Tuning a minibinder against a 2OG-Fe(II) oxygenase

A phenylalanine on one helix of the target, a 2OG-Fe(II) oxygenase from Bacteroidota, meets both strands of a 65-residue minibinder. The binder's first strand pairs with a target strand, while its helix lies across a patch rich in aromatic residues. All structures and outcomes here are computed predictions, untested by experiment.

Target sequence: MIKGVRNNERVLYKDQAYATFIWERLKNFAPEGKDSRNASGVNELFRFYKYSTGQRFKMHKDGSFERNRFEASQYTFMIYLNEAYTGGETIFASGEVIRPETGTALVFHHPLRHEGSMLTAGVKYVLRTDIMYK

Starting binder: RRLRRSDGDVILKLVIDADGADIRPYEFGSDRRARRRRAAASAPSRRAAFRSLSGLRRLFEELFR

A model of the two together, with the target as the first chain:
Amino acid sequence: MIKGVRNNERVLYKDQAYATFIWERLKNFAPEGKDSRNASGVNELFRFYKYSTGQRFKMHKDGSFERNRFEASQYTFMIYLNEAYTGGETIFASGEVIRPETGTALVFHHPLRHEGSMLTAGVKYVLRTDIMYK
Amino acid sequence: RRLRRSDGDVILKLVIDADGADIRPYEFGSDRRARRRRAAASAPSRRAAFRSLSGLRRLFEELFR
């Protein structure tokens, strides 16, 4: 983890049953792998992010989760769990700005640079995991 | 159907039903209120719901304590 990039809070939550549940609904949307690999599942290690007023996640690329030398993630999957706050947009370096709405989810390639803009009021909750490729 | 591309990559935008039972494409061009009403009014999925969005948030809040 790169220190100084974020000052929000994170909790890790491992749940294979939920990862399988999501995969069964997500697999028809999963992008083709960048190296002729196929989407194979959802990473069971979920990241819950909480932003309080004054917190943000600076411009960055997501890291790959490497399970072994044959299986690693290539795409981020994240869900906005709430929306009643000010600030907290997801802003991509390309200029795309996503205003969070409860239940909206994003899928994007890990190296796509993005930030979570500073919260100026309220609290923001996000669930994040990865799409796995092999 | 997809958001602006950067370096040839695509950002997909999807919707998770409030009861957590299904995942669908995001409907561009409709207002937020109309999208939420349609999501809330969806017929129950034949697949069993695992965790609602509010349930996930409560779980997270508990884990943070």

Each design adds mutations to the baseline, the best binder so far, which is initially the starting sequence.

The first design combines L12E and A21N. Binder Leu12, in the first strand, packs against target Val107 and pairs with its backbone, while the loop backbone at Ala21 hydrogen-bonds to target Arg25. Judged against the baseline, the predicted hold is looser. Both hydrogen bonds survive, but Glu12 loses the packing, and its charge may suit this nonpolar spot poorly.

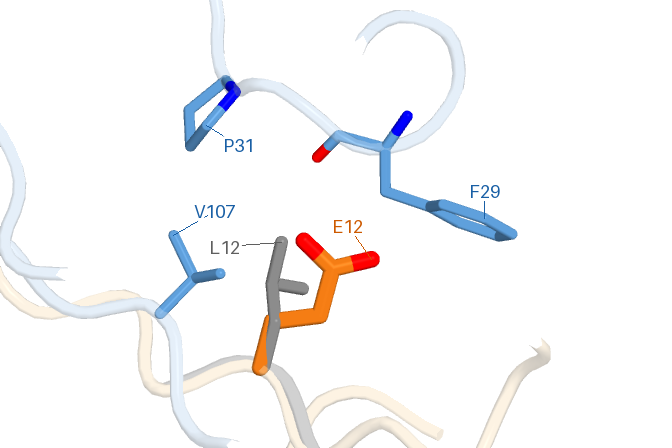
L12E near target Phe29 and Val107, with the old side chain gray, the new one orange and target residues blue. Dashes in these pictures mark polar contacts in a single prediction; the text counts only contacts that most of the models share.

Next come K13R and R47I. Binder Lys13 rests on target Leu106, and loop residue Arg47 sits near the like charge of target Arg25. With these mutations, the modelled interaction is undermined. Arg13 adds target Ile98 and Ile47 grazes target Phe21, but the binder helix loses packing against target Leu127 and Val11, which may outweigh any relief from repulsion.

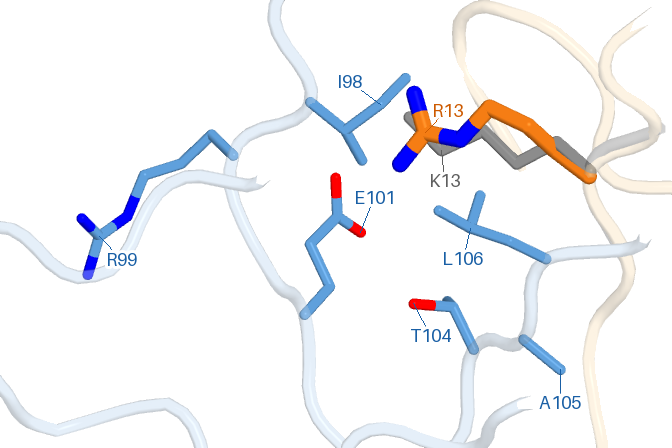
K13R beside target Ile98 and Leu106.

L14I and I23M alter both strands where they meet target Phe29, the phenylalanine introduced above; Ile23 also touches target Arg25 and Leu26. Set against the baseline, this variant is a weaker predicted binder. Both new residues keep the same partners, so the contacts offer no clear explanation, though side-chain shape may matter.

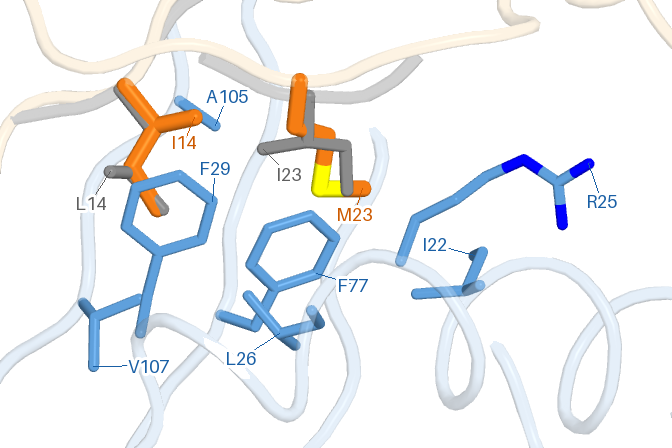
L14I and I23M among target Arg25, Leu26 and Phe29.

Another design joins I11L, R51N and R57W. Binder Ile11 nestles against target Phe92, Glu96 and Leu112. Loop residue Arg51 hydrogen-bonds to target Tyr13, forms a salt bridge with Asp15 and leans on Tyr18, while helix residue Arg57 touches target Tyr125. The computed hold is far looser than the baseline's. No reliable bound arrangement emerges, although asparagine probably cannot replace the reach and charge of Arg51.

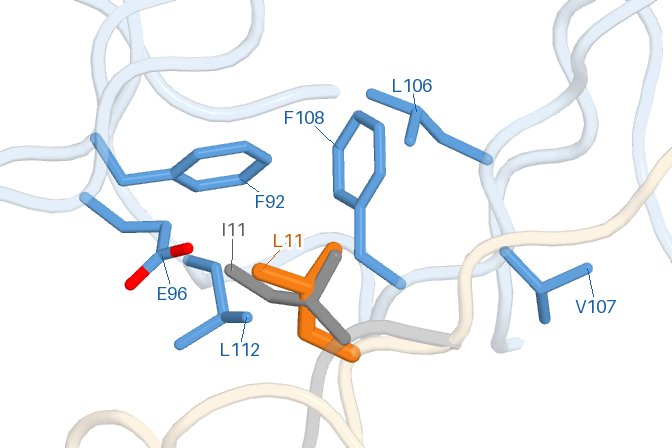
I11L beside target Phe92, Glu96 and Leu112.

I16N changes a strand residue lying against target Ile79 and Ala105, and R35N changes a loop residue salt-bridged to target Glu101. The predicted interaction is severely undermined. The binder cannot be placed with confidence; a polar amide in a greasy site and the loss of a charge pair are both plausible causes.

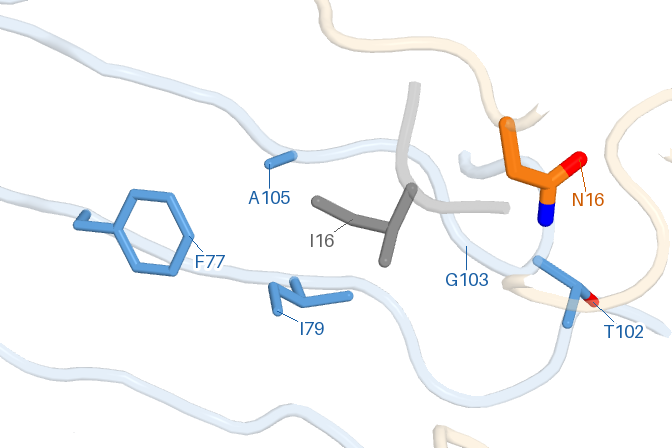
I16N near target Ile79 and Ala105.

L14E, R51M and L63S involve the binder's strand contact with target Phe29, its loop contacts with target Tyr13, Asp15 and Tyr18, and its helix contacts with target Val11 and Tyr13. This variant is expected to bind far more weakly than the baseline. Its position is uncertain, but replacing nonpolar leucines with polar residues and removing arginine's charge could each be costly.

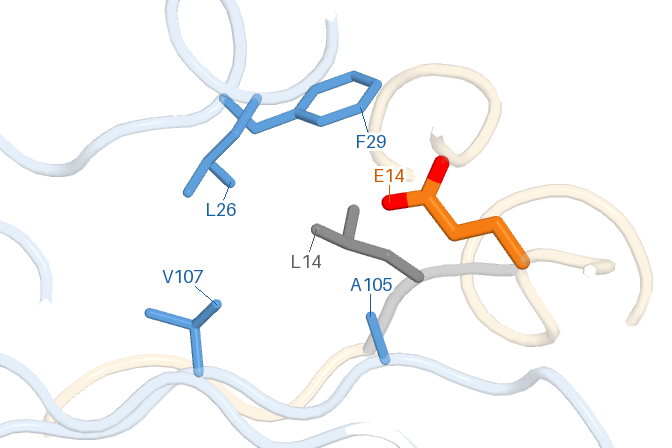
L14E near target Leu26, Phe29 and Val107.

The following design carries L3R and L59W. Binder Leu3, in a loop, rests against target Glu96, and Leu59, on the helix, leans on target Tyr13. Judged against the baseline, the predicted hold is looser. Arg3 finds no lasting partner, while Trp59 stays on Tyr13. Binder Arg47 and Arg57 pick up target Phe21 and Asn82, respectively, but binder Phe50 leaves Phe21 and binder Leu56 loses target Leu81 and Leu127. The bulky tryptophan may be disturbing the way the helix sits.

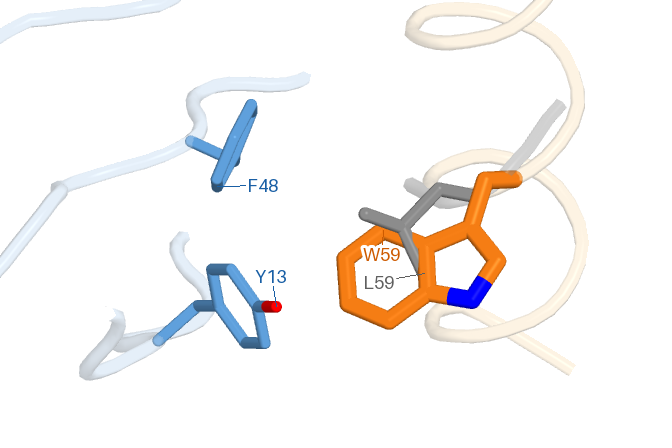
L59W beside target Tyr13 and Phe48.

R51M appears again with I23Q, which replaces the binder isoleucine lying along target Arg25, Leu26 and Phe29. Compared with the baseline, the modelled grip is much looser. There is no dependable complex to inspect. The recurrence of R51M casts suspicion on it, but glutamine on a largely nonpolar surface may also contribute.

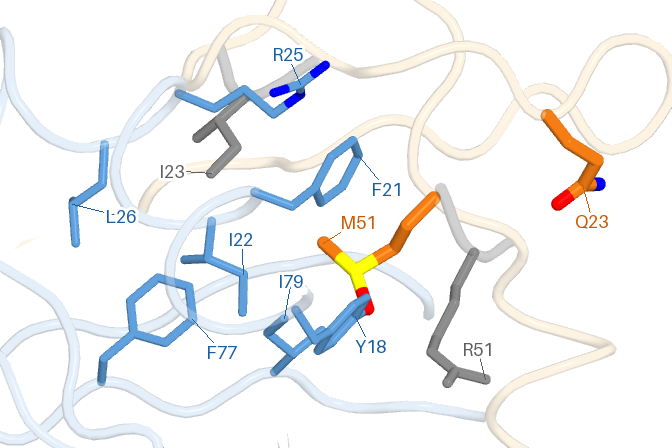
R51M and I23Q with target Tyr18, Phe21, Arg25 and Leu26.

L14Q and E61Q put amides in place of the binder leucine touching target Phe29 and the helix glutamate hydrogen-bonded to target Tyr125. The computed interaction is greatly weakened, and no convincing placement results. Since glutamine is neutral, trouble at position 14 may extend beyond charge to polarity and fit.

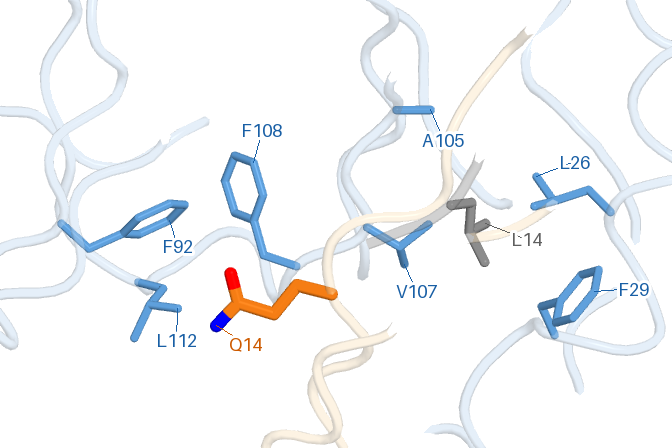
L14Q laid onto the earlier design's pose, near target Leu26, Phe29 and Val107.

K13R and L14I, at the strand's contacts with target Leu106 and Phe29, now join R32Q, at a loop salt bridge to target Glu83. This variant is a far weaker predicted binder than the baseline. Its binding geometry is unresolved. Both strand mutations appear in earlier setbacks, so their costs may add to that of removing the salt bridge.

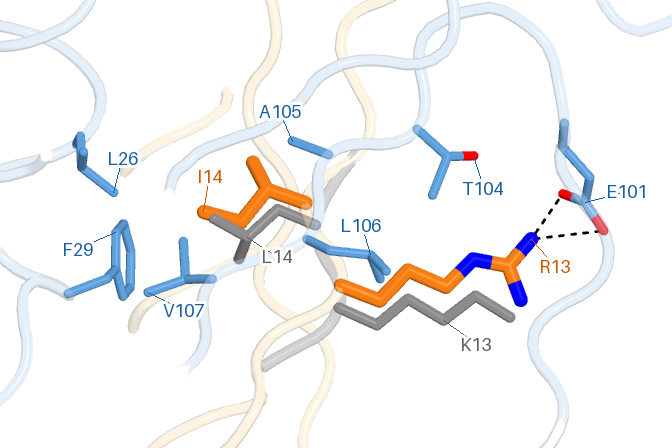
L14I and K13R beside target Phe29 and Leu106.

The next design pairs D9N with F60H. Binder loop residue Asp9 forms a salt bridge with target Lys34 and a hydrogen bond with His109. Helix residue Phe60 lies among target Val11, Phe48, Tyr49, Lys50 and Tyr125. The expected hold is far looser than the baseline's. Without a trustworthy structure, the lost charge and the more polar ring both remain suspects.

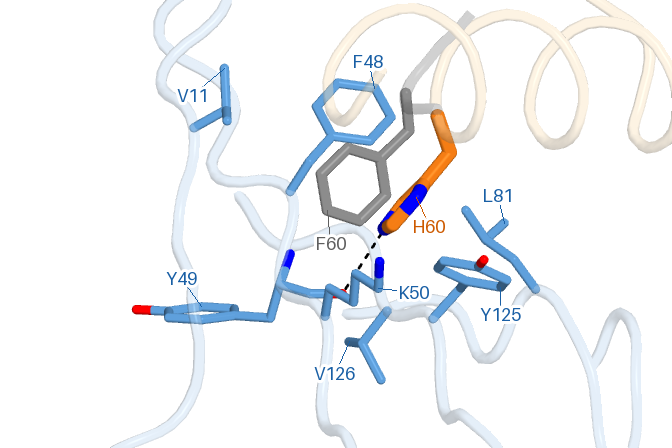
F60H among target Val11, Phe48 and Tyr125.

P25L changes a second-strand proline resting on target Phe29, and F64A changes a helix residue spanning target Glu9, Val11 and Lys50. Together they undermine the predicted interaction. Leu25 adds target Arg25 and Leu26, but Ala64 only brushes Val11, suggesting that the ring is worth more than the added strand packing.

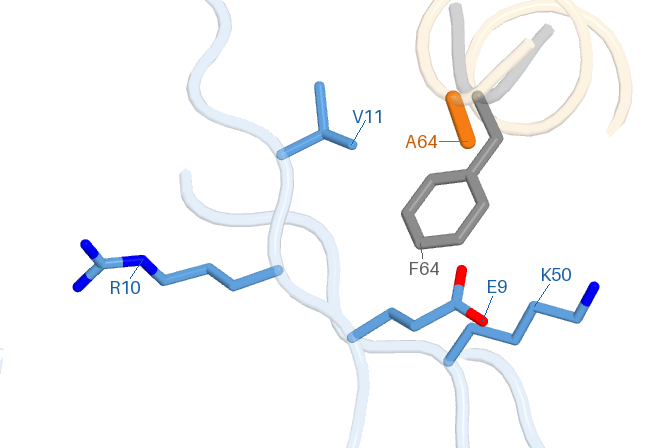
F64A near target Glu9, Val11 and Lys50.

I16V shortens the strand residue against target Ile79 and Ala105, while F50R replaces a loop ring touching target Ala17, Tyr18 and Phe21. Set against the baseline, this variant is a stronger predicted binder, and both mutations carry forward. Val16 keeps Ile79 and its backbone bond to target Gly103, and Arg50 keeps Phe21. Binder Ile23, Ala49 and Leu53 gain target Ile22, Ala17 and Thr102, respectively, so the benefit may come from the surrounding interface settling closer.

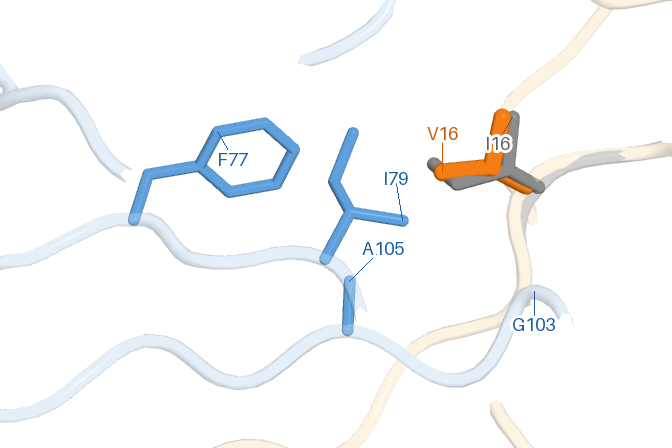
I16V beside target Ile79, Gly103 and Ala105.

On this new baseline come V10E, V15R and F60A. Binder Val10 skims the target around Val107 and Phe108, Val15 hardly reaches target Gly103, and Phe60 occupies the aromatic patch. The computed hold is firmer, and all three mutations join the baseline. Glu10 stays peripheral, while Arg15 hydrogen-bonds to target Thr104 and the backbone of Thr102. Ala60 still touches target Phe48 and Tyr125, and binder Phe64 spreads onto target Arg10, Phe48 and Tyr49. These gains may outweigh losing the ring and binder Glu61's hydrogen bond, though no single mutation can be credited.

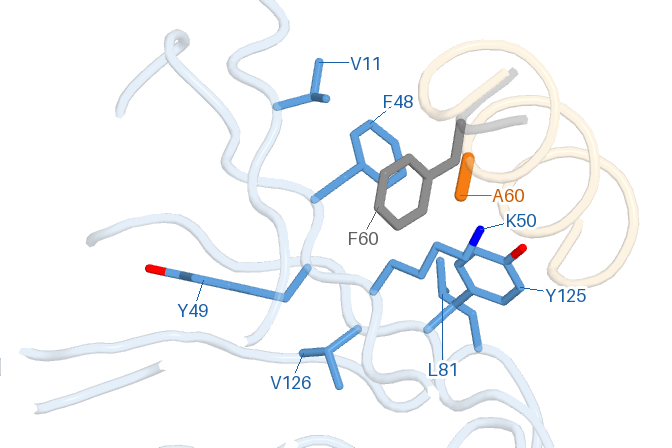
F60A among target Phe48, Tyr49 and Tyr125.

D7N alters a loop residue with no lasting target contact, and R57E reverses a helix charge beside target Asn82 and Tyr125. The modelled interaction is essentially undisturbed, and the baseline stays. Glu57 keeps Asn82 but leaves Tyr125, which suggests that this particular contact is dispensable.

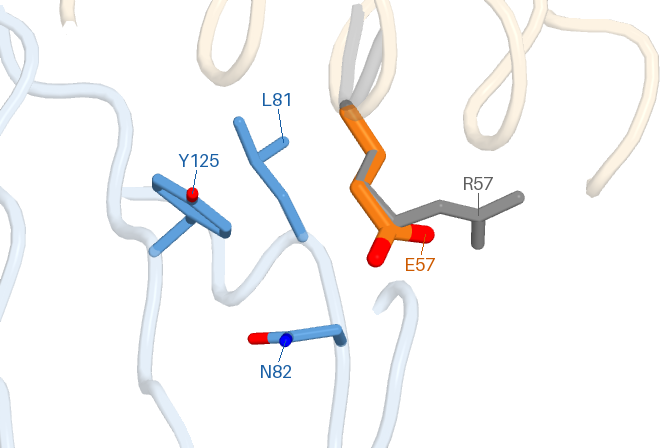
R57E near target Asn82 and Tyr125.

S6L changes another loop residue without a steady partner, while R51Y replaces the arginine engaging target Tyr13, Asp15 and Tyr18. This variant is expected to bind more weakly than the baseline. Leu6 reaches target Glu96, and Tyr51 lies against target Tyr18 and Phe21, hydrogen-bonding to the Tyr18 backbone. These additions apparently cannot repay the loss of arginine's polar contacts and some neighboring packing.

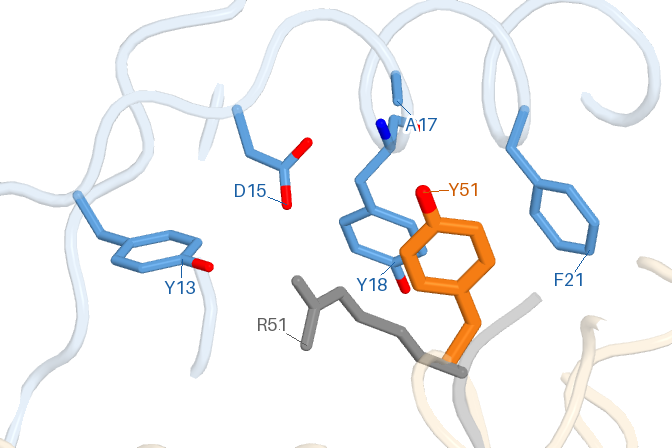
R51Y with target Tyr13, Asp15, Tyr18 and Phe21.

L12V, A21L and E27D follow. Binder Leu12 now touches target Phe29 and Val107, Ala21 bonds through its backbone to target Arg25, and Glu27 has no stable partner. The predicted hold is neither appreciably firmer nor looser, so the baseline is kept. Val12 retains only its backbone pairing, but Leu21 meets target Phe21 and binder Gly20 takes over the Arg25 bond, so gains and losses may cancel.

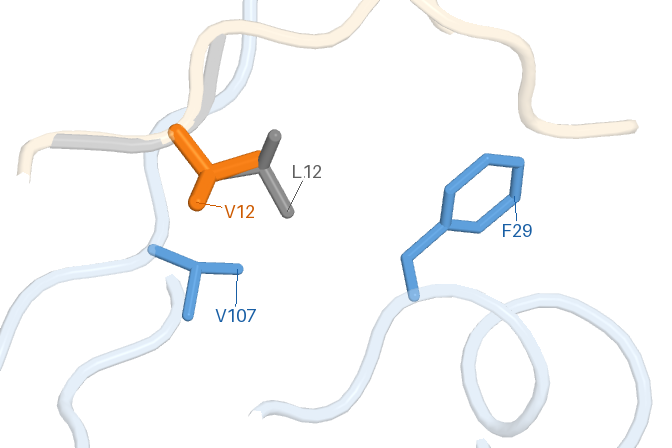
L12V beside target Phe29 and Val107.

The best design overall carries V10E, V15R, I16V, F50R and F60A. It is predicted to bind far better than the start, with a confidently modelled interface.

Final binder: RRLRRSDGDEILKLRVDADGADIRPYEFGSDRRARRRRAAASAPSRRAARRSLSGLRRLAEELFR

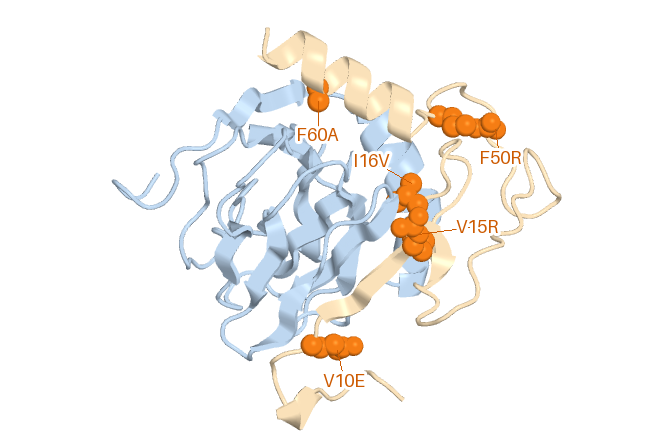
The final complex, with the target pale blue, the binder pale orange and side chains that differ from the start as orange spheres.

The predictions favor a binder strand that pairs with target Val107, Ala105 and Gly103 and presents well-fitted nonpolar side chains: isoleucine at 11, leucine at 14 and a compact valine at 16. Binder Ile23 helps cover target Phe29. Arginine suits position 15, where it reaches the target threonines, and position 51, where it engages target Tyr13 and Asp15. On the binder helix, the favored arrangement keeps leucines at 56, 59 and 63 and combines a small residue at 60 with an aromatic ring at 64.

Because mutations always come in groups, these preferences are inferences. The models argue against replacing binder Leu14 or Arg51, trimming Phe64, or placing polar side chains at positions 16, 23, 60 and 63.